User: The target is 8-oxo-dGTP diphosphatase from Oscillospiraceae.

Target sequence: MCSVSAAILYQHQKLLIGQRKAGDSCPLLWEFPGGKQESNETAERCVVRECREELGIVVKPLSVCYRTVYAYPDRTVRLIFFFVKKVCGKEQTYVHNKLLWVPPDKLKQYSFCPANHELIYKLSHTSLDIFEKIFGD

Starting nanobody, numbered sequentially along the chain: QVQLQESGGGLVQAGGSLRLSCAASGYTGRLFQVGWYRQAPGKEREFVAAIFWLGSTVYADSVKGRFTISRDNAKNTVYLQMNSLKPEDTAVYYCAASRSFDDPFDYWGQGTQVTVSS

Predicted starting complex, target first:
């Protein structure tokens, strides 16, 4: 079973999403940055590594936002989304076509892979007060 | 092994329409995604449109509103309806597919020429 970790970054009342490149699987769909867990890697270490590799930033995992198991035609994938706090750096488009900071209630204006549809619904209906508590001091 | 065969290319005047077909064979099960790419002489291959196994679609900005990708599961065929064609749409159009959510497009057709004259 393949395991994927992804990052939910929140700043200034917005969430970070990235557009996949046209040559990738799920071309031009939007996603939260992340990737496959490596052998002997925890989900937390995976999301930190992926943020460094894909965005060029250092993050600290805060808590699990959402986890699910999704069935694709050829395999089942375990997905874990972490709320993460940016420690340092400015996000770069090392692997994405574009990066955007989007208010949670505007997330539904973007096309995401089907595995993310329930998460997008939940985030788009979460009040900003809840995000401020999660990401606040 | 998945085999993809394009058809429907040809010569058309600007403003006209063409429908491309991509027939898939040589494989049991379902493809994760099927897409269209195009390549004009002297240019890099570019993404046009894709359809995913549950039916959702995505389009390059340059073709949104003019092209429609669709699928007939009974015929195992994906279509690209191209309307309001422009000379800059002139290219060889390739059908491409992948079997898995994390695989790049590994299967490619031979291509079909579309030429849009002024």
């Amino acid at each position: 079973m393949c395991s994927v970790s992804a990052a939910i970054l929140y700043q200034h009342q917005k969430l970070l999403i990235g557009q996949r490149k046209a040559g990738d699987s799920c071309p031009l769909l939007w996603e939260f940055p992340g990737g496959k867990q490596e052998s002997n890697e925890t989900a937390e270490r995976c999301v930190v590594r992926e943020c460094r590799e894909e965005l060029g930033i250092v993050v600290k995992p805060l808590s699990v936002c959402y986890r699910t198991v999704y069935a694709y035609p050829d395999r089942t994938v375990r997905l874990i989304f972490f709320f993460v706090k940016k420690v340092c750096g400015k996000e770069q488009t090392y692997v994405h076509n574009k990066l955007l900071w989007v208010p949670p209630d505007k997330l539904k204006q973007y096309s995401f892979c089907p595995a993310n549809h329930e998460l997008i619904y939940k985030l788009s209906h979460t009040s900003l007060d809840i995000f401020e508590k999660i990401f606040g001091d | 092994q998945v085999q993809l065969q394009e058809s429907g290319g040809g010569l058309v005047q600007a403003g006209g329409s063409l429908r491309l077909s991509c027939a898939a064979s040589g494989y049991t099960g379902r493809l994760f995604q099927v897409g269209w790419y195009r390549q004009a002489p002297g240019k890099e291959r570019e993404f046009v449109a894709a359809i995913f196994w549950l039916g959702s679609t995505v389009y390059a900005d340059s073709v949104k509103g003019r092209f429609t990708i669709s699928r007939d599961n009974a015929k195992n065929t994906v279509y690209l309806q191209m309307n309001s064609l422009k000379p800059e749409d002139t290219a060889v159009y390739y059908c491409a597919a992948s079997r898995s959510f994390d695989d790049p497009f590994d299967y490619w057709g031979q291509g079909t020429q579309v030429t849009v004259s002024s």

Model: Every structure and binding outcome here is computed, and none is measured.

User: What does Q33T do in the binder's CDR1?

Model: Predicted affinity decreases. Q33 lies against the target's S25 and hydrogen-bonds to its C26 backbone. Threonine may be too short to make that bond, though the mutant cannot be placed reliably.

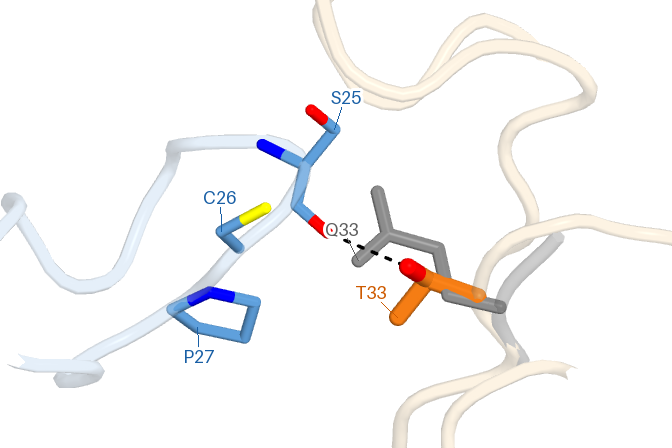
Q33T near target S25, C26 and P27, with the old side chain gray, the new one orange and target residues blue. In every panel, a dashed line is a polar contact in that particular model; only those that persist from model to model count as bonds in the text.

User: What about R30F+D102E?

Model: The pair is predicted to impair binding. R30 in CDR1 only grazes target P73, while D102 in CDR3 forms salt bridges with target K36 and R75. Glutamate keeps the charge but adds length. The pose becomes uncertain, and either mutation could be responsible.

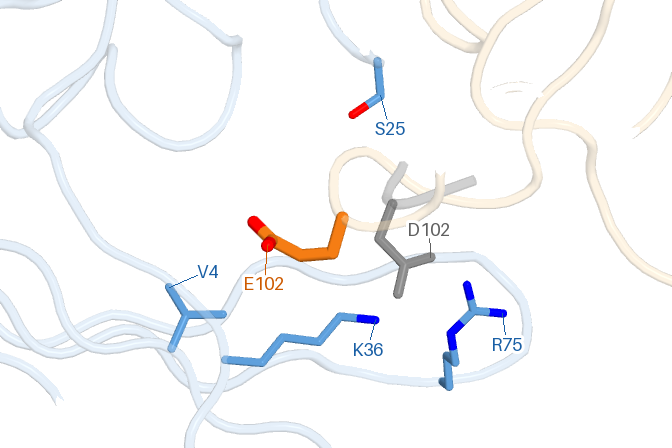
D102E with target V4, S25, K36 and R75.

User: And F32I, in CDR1?

Model: It underperforms the starting design in silico. F32 rests against target C26 and Y72, and isoleucine yields no dependable pose. A branched chain may be a poor substitute for a flat ring there.

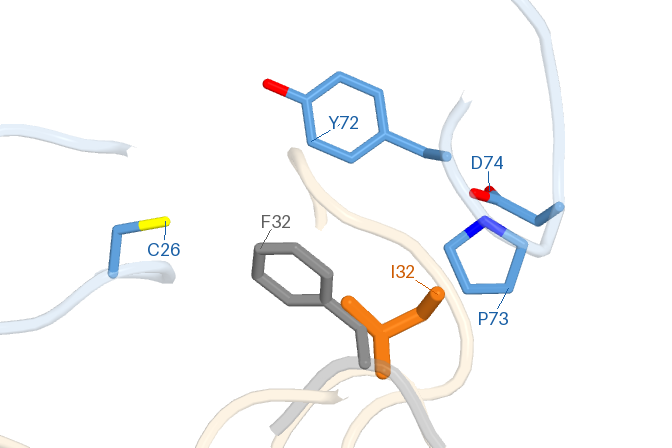
F32I with target C26, Y72, P73 and D74.

User: How does F32V compare?

Model: Predicted affinity again falls below the start, with an unsettled pose. Valine is smaller still, which suggests that hydrophobicity alone is not enough beside target C26 and Y72.

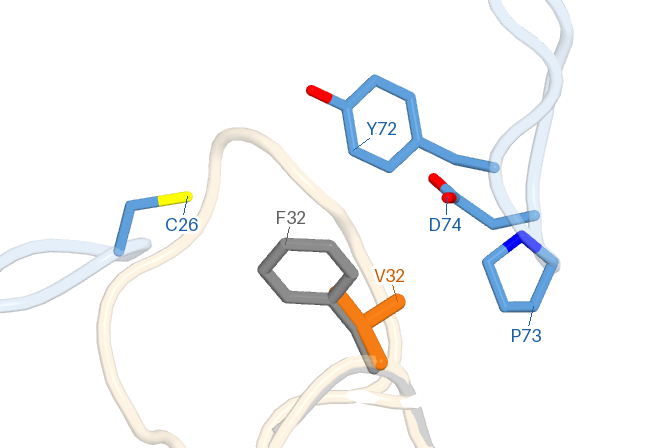
F32V with target C26, Y72, P73 and D74.

User: What happens with F52H+P104G?

Model: This design underperforms in silico. F52 in CDR2 covers target C26, P27 and L29, while P104 in CDR3 has no consistent contact. Polar histidine may suit that nonpolar patch poorly, but the pose is unreliable and the two effects cannot be separated.

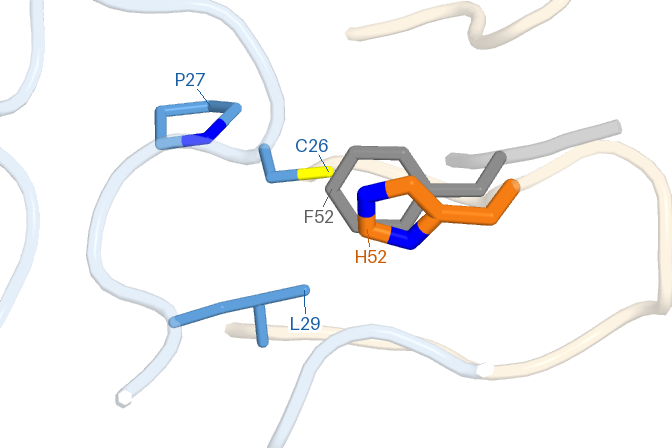
F52H with target C26, P27 and L29.

User: What about F52L?

Model: Predicted affinity increases, making this the best design so far. Leucine stays nonpolar but keeps only target C26 from the ring's contacts with C26, P27 and L29, so the contacts do not explain the gain.

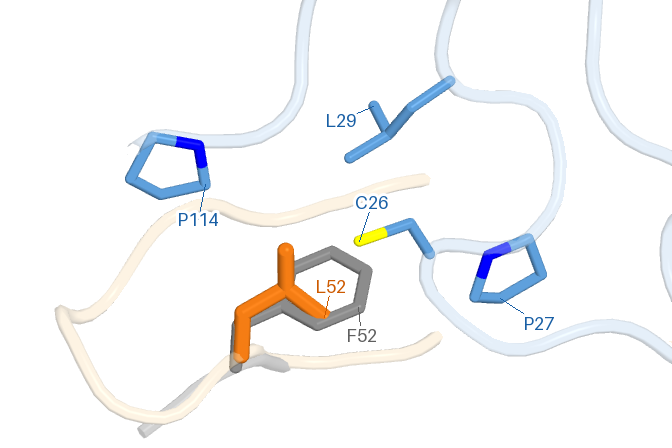
F52L with target C26, P27, L29 and P114.

User: With L52 in place, what does A50M do?

Model: Predicted affinity is essentially unchanged, so A50 stays. This CDR2 alanine just brushes target P27, whereas methionine settles against C26 and P27. There seems to be room, but filling it brings no clear benefit.

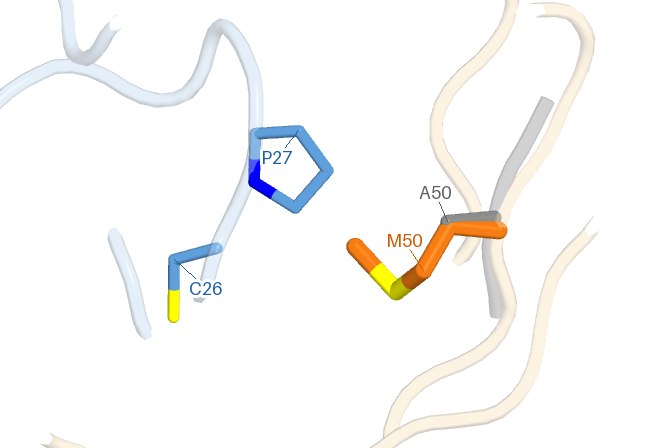
A50M with target C26 and P27.

User: And L52F+F105Y?

Model: Predicted affinity drops sharply. L52 contacts target C26 and F105 in CDR3 contacts P27, but the mutant has no trustworthy pose. Restoring F52 alone would just recreate the start, so the steeper loss hints that the added hydroxyl at 105 is also unwelcome.

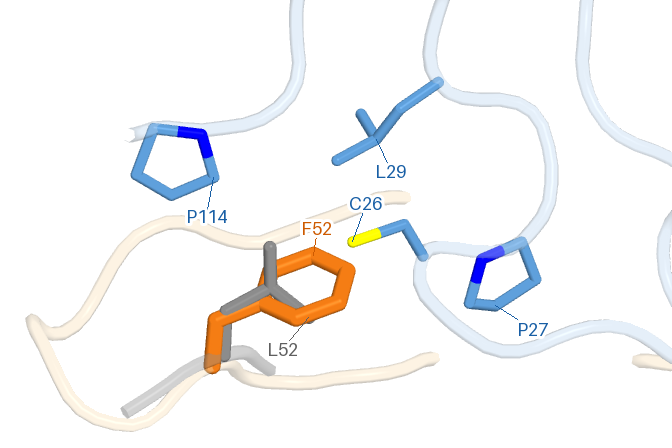
L52F with target C26, P27, L29 and P114.

User: How does F32V+A50Y fare?

Model: It is predicted to impair binding severely, leaving the pose unresolved. In the best design so far, F32 spans target S25, C26, Y72 and P73, while A50 skims P27. F32V was already unfavorable alone, and tyrosine's share of the loss is unknown.

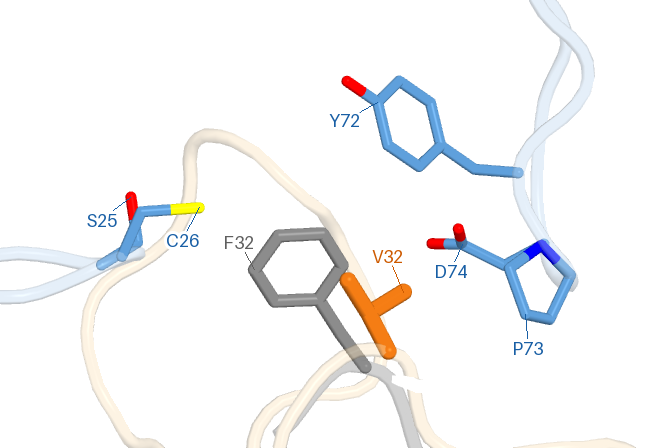
F32V with target S25, C26, Y72, P73 and D74.

User: What about R30Y+V58I?

Model: This design underperforms badly in silico. R30 has only a glancing contact with target P73, and V58 in CDR2 sits against L28 and L29. Isoleucine might crowd those leucines, but without a reliable pose the cause stays open.

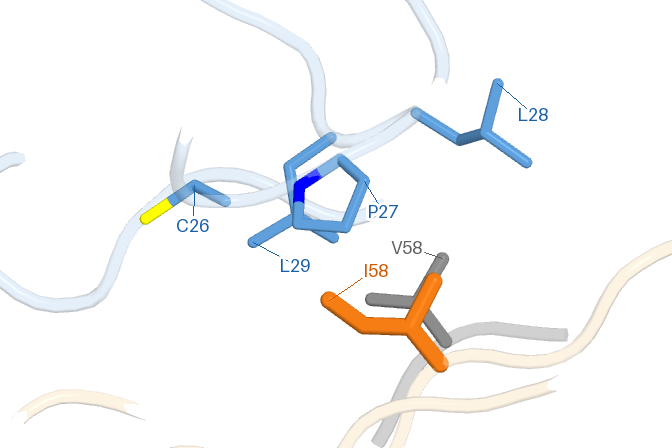
V58I with target C26, P27, L28 and L29.

User: And L54F, in CDR2?

Model: A large decrease in affinity is predicted. L54 lightly touches target Y70 and P114. A rigid ring may not fit at this edge, although the mutant's placement is too uncertain to show a clash.

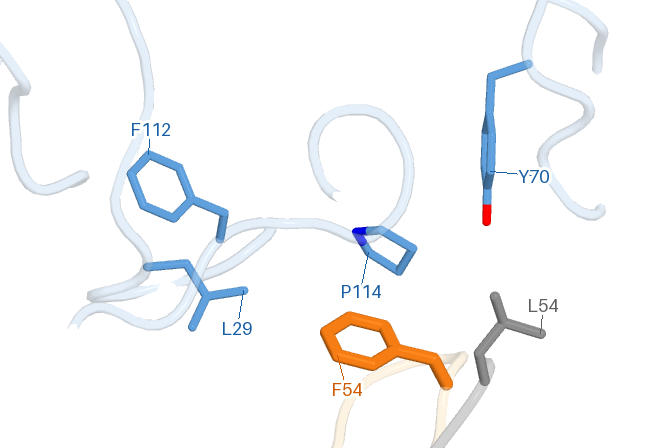
L54F with target L29, Y70, F112 and P114.

User: What does D103R do in CDR3?

Model: It is predicted to improve binding and joins L52 in the best design so far. Both side chains merely graze target S25, so direct contacts offer no explanation. Reversing the charge might influence the loop's shape or longer-range electrostatics.

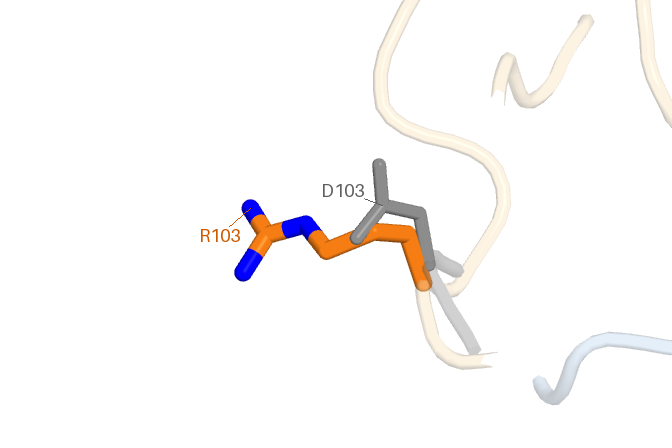
D103R, with no target residue close enough to be drawn.

User: From there, what about R30S+Q33T?

Model: Predicted affinity decreases. S30 sits more closely against target P73 than arginine does. T33 still touches target S25, but hydrogen-bonds to its backbone in place of C26's. Elsewhere, binder A50 gains target P27 and L52 gains L29, while F101 adds a backbone hydrogen bond to R20 and loses R75. Both designs with T33 fall behind, consistent with glutamine's reach mattering.

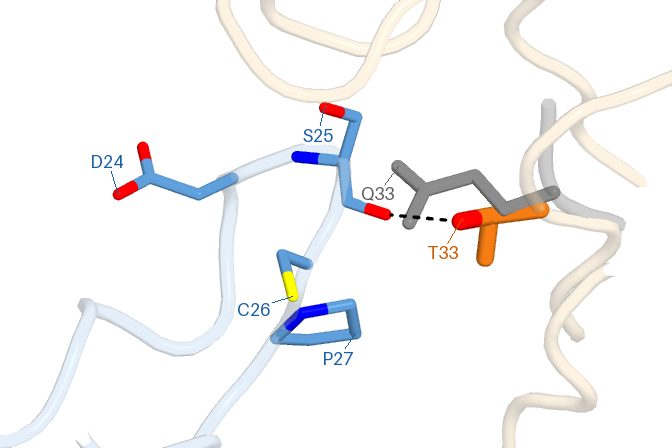
Q33T with target D24, S25, C26 and P27.

User: And W53Y+P104G?

Model: Predicted affinity increases greatly, and both mutations enter the best design so far. Y53 in CDR2 keeps tryptophan's contacts with target Y70, Y72, P73 and P114 and adds a hydrogen bond to Y70. G104 skims target D24 as well as G23 and S25. Binder Q33 also gains a hydrogen bond to the target's D24 backbone, and L54 closes on P114. The new hydroxyl or a more flexible CDR3 could help, but neither is tested alone.

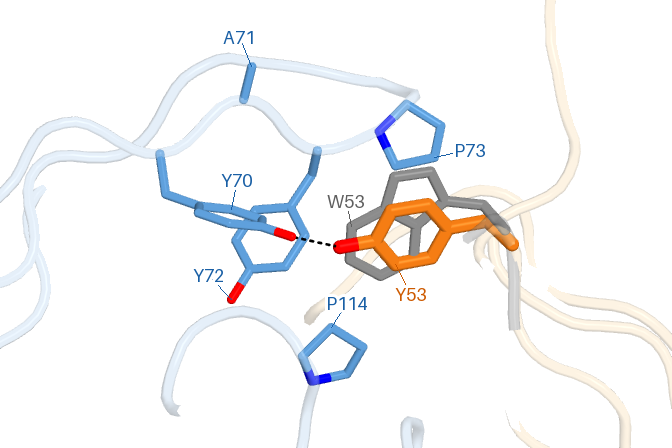
W53Y with target Y70, A71, Y72, P73 and P114.

User: What happens with D102S on that design?

Model: It underperforms by a wide margin in silico. The salt bridges to target K36 and R75 give way to backbone hydrogen bonds with R20 and S25. Binder A50 and F101 gain contacts, but Q33 loses target D24, L54 loses P114 and V58 loses L28. The charge pairing seems to hold the wider interface in position.

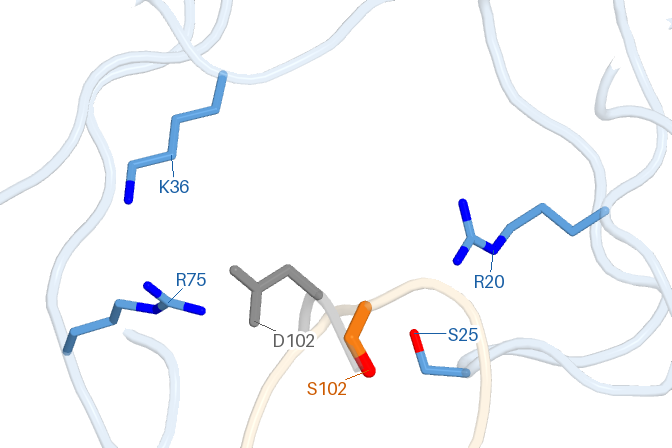
D102S with target R20, S25, K36 and R75.

User: What about S56I, in CDR2?

Model: It outperforms the best design so far in silico and is carried forward. Serine makes no lasting contact, whereas isoleucine reaches target L29, P114 and H117, probably burying a largely nonpolar patch.

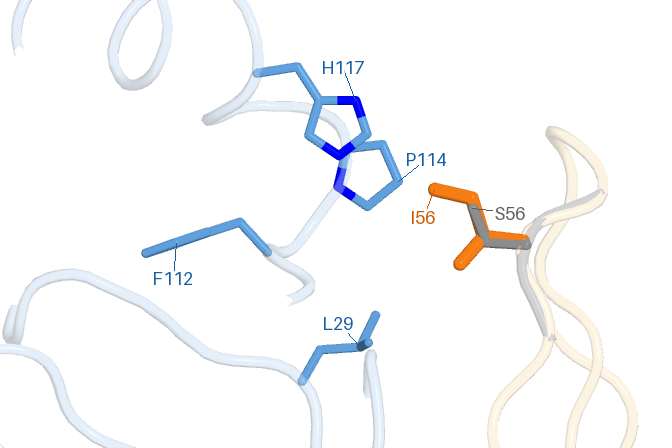
S56I with target L29, F112, P114 and H117.

User: And F101M, in CDR3?

Model: Methionine is predicted to impair binding, so F101 stays. The backbone hydrogen bond to target S25 and the Y72 contact persist, but R75 and V77 are traded for C26. Binder Q33 loses its bond to target D24, and D102 no longer sits near the like-charged target D74. That relief seems not to make up for losing the broad ring.

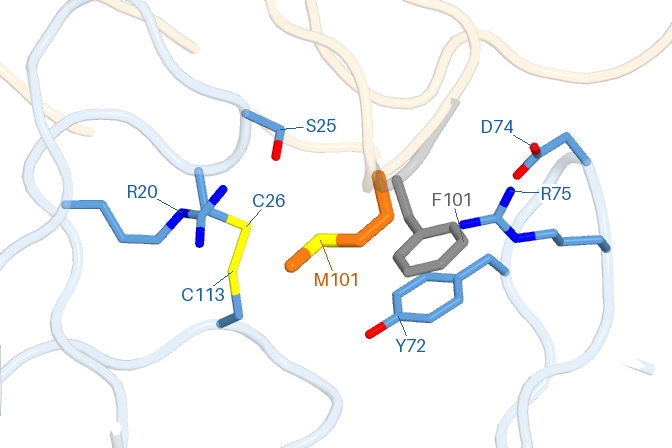
F101M with target R20, S25, C26, Y72, D74, R75 and C113.

User: Which design is best overall, and what does this target want?

Model: The best carries F52L+W53Y+S56I+D103R+P104G. It far outperforms the start in silico, and its interface is modelled with confidence.

Final sequence: QVQLQESGGGLVQAGGSLRLSCAASGYTGRLFQVGWYRQAPGKEREFVAAILYLGITVYADSVKGRFTISRDNAKNTVYLQMNSLKPEDTAVYYCAASRSFDRGFDYWGQGTQVTVSS

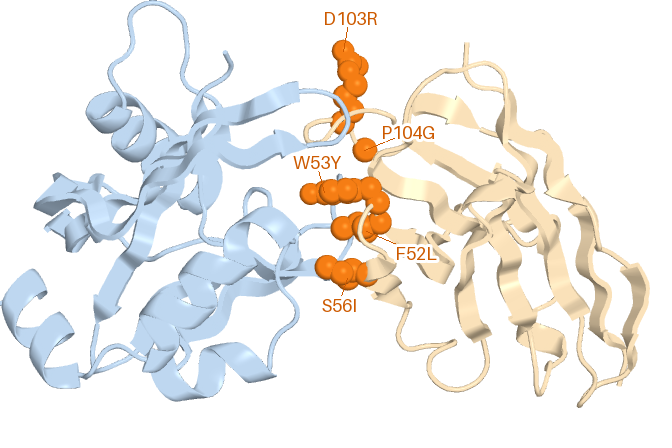
The final complex, with the target pale blue, the binder pale orange and side chains that differ from the start as orange spheres.

The predictions favor aromatic rings at binder positions 32 and 101, both against target Y72, and aspartate at 102 to pair with target K36 and R75. They favor glutamine at 33 to reach the backbone of target D24 and C26. In CDR2, they favor leucine at 52 and isoleucine at 56 around target L29 and P114. Tyrosine at 53, bonded to target Y70, is favored together with glycine at 104, and arginine is preferred to aspartate at 103 for unclear reasons.

Supporting contacts come from binder V58 on target L28 and L29, F47 and F105 on P27, and the hydrogen bonds of Y37 to the A22 backbone and S100 to D74. The predictions argue against small branched residues at 32, threonine at 33, phenylalanine at 54, methionine at 101 and losing the charge at 102.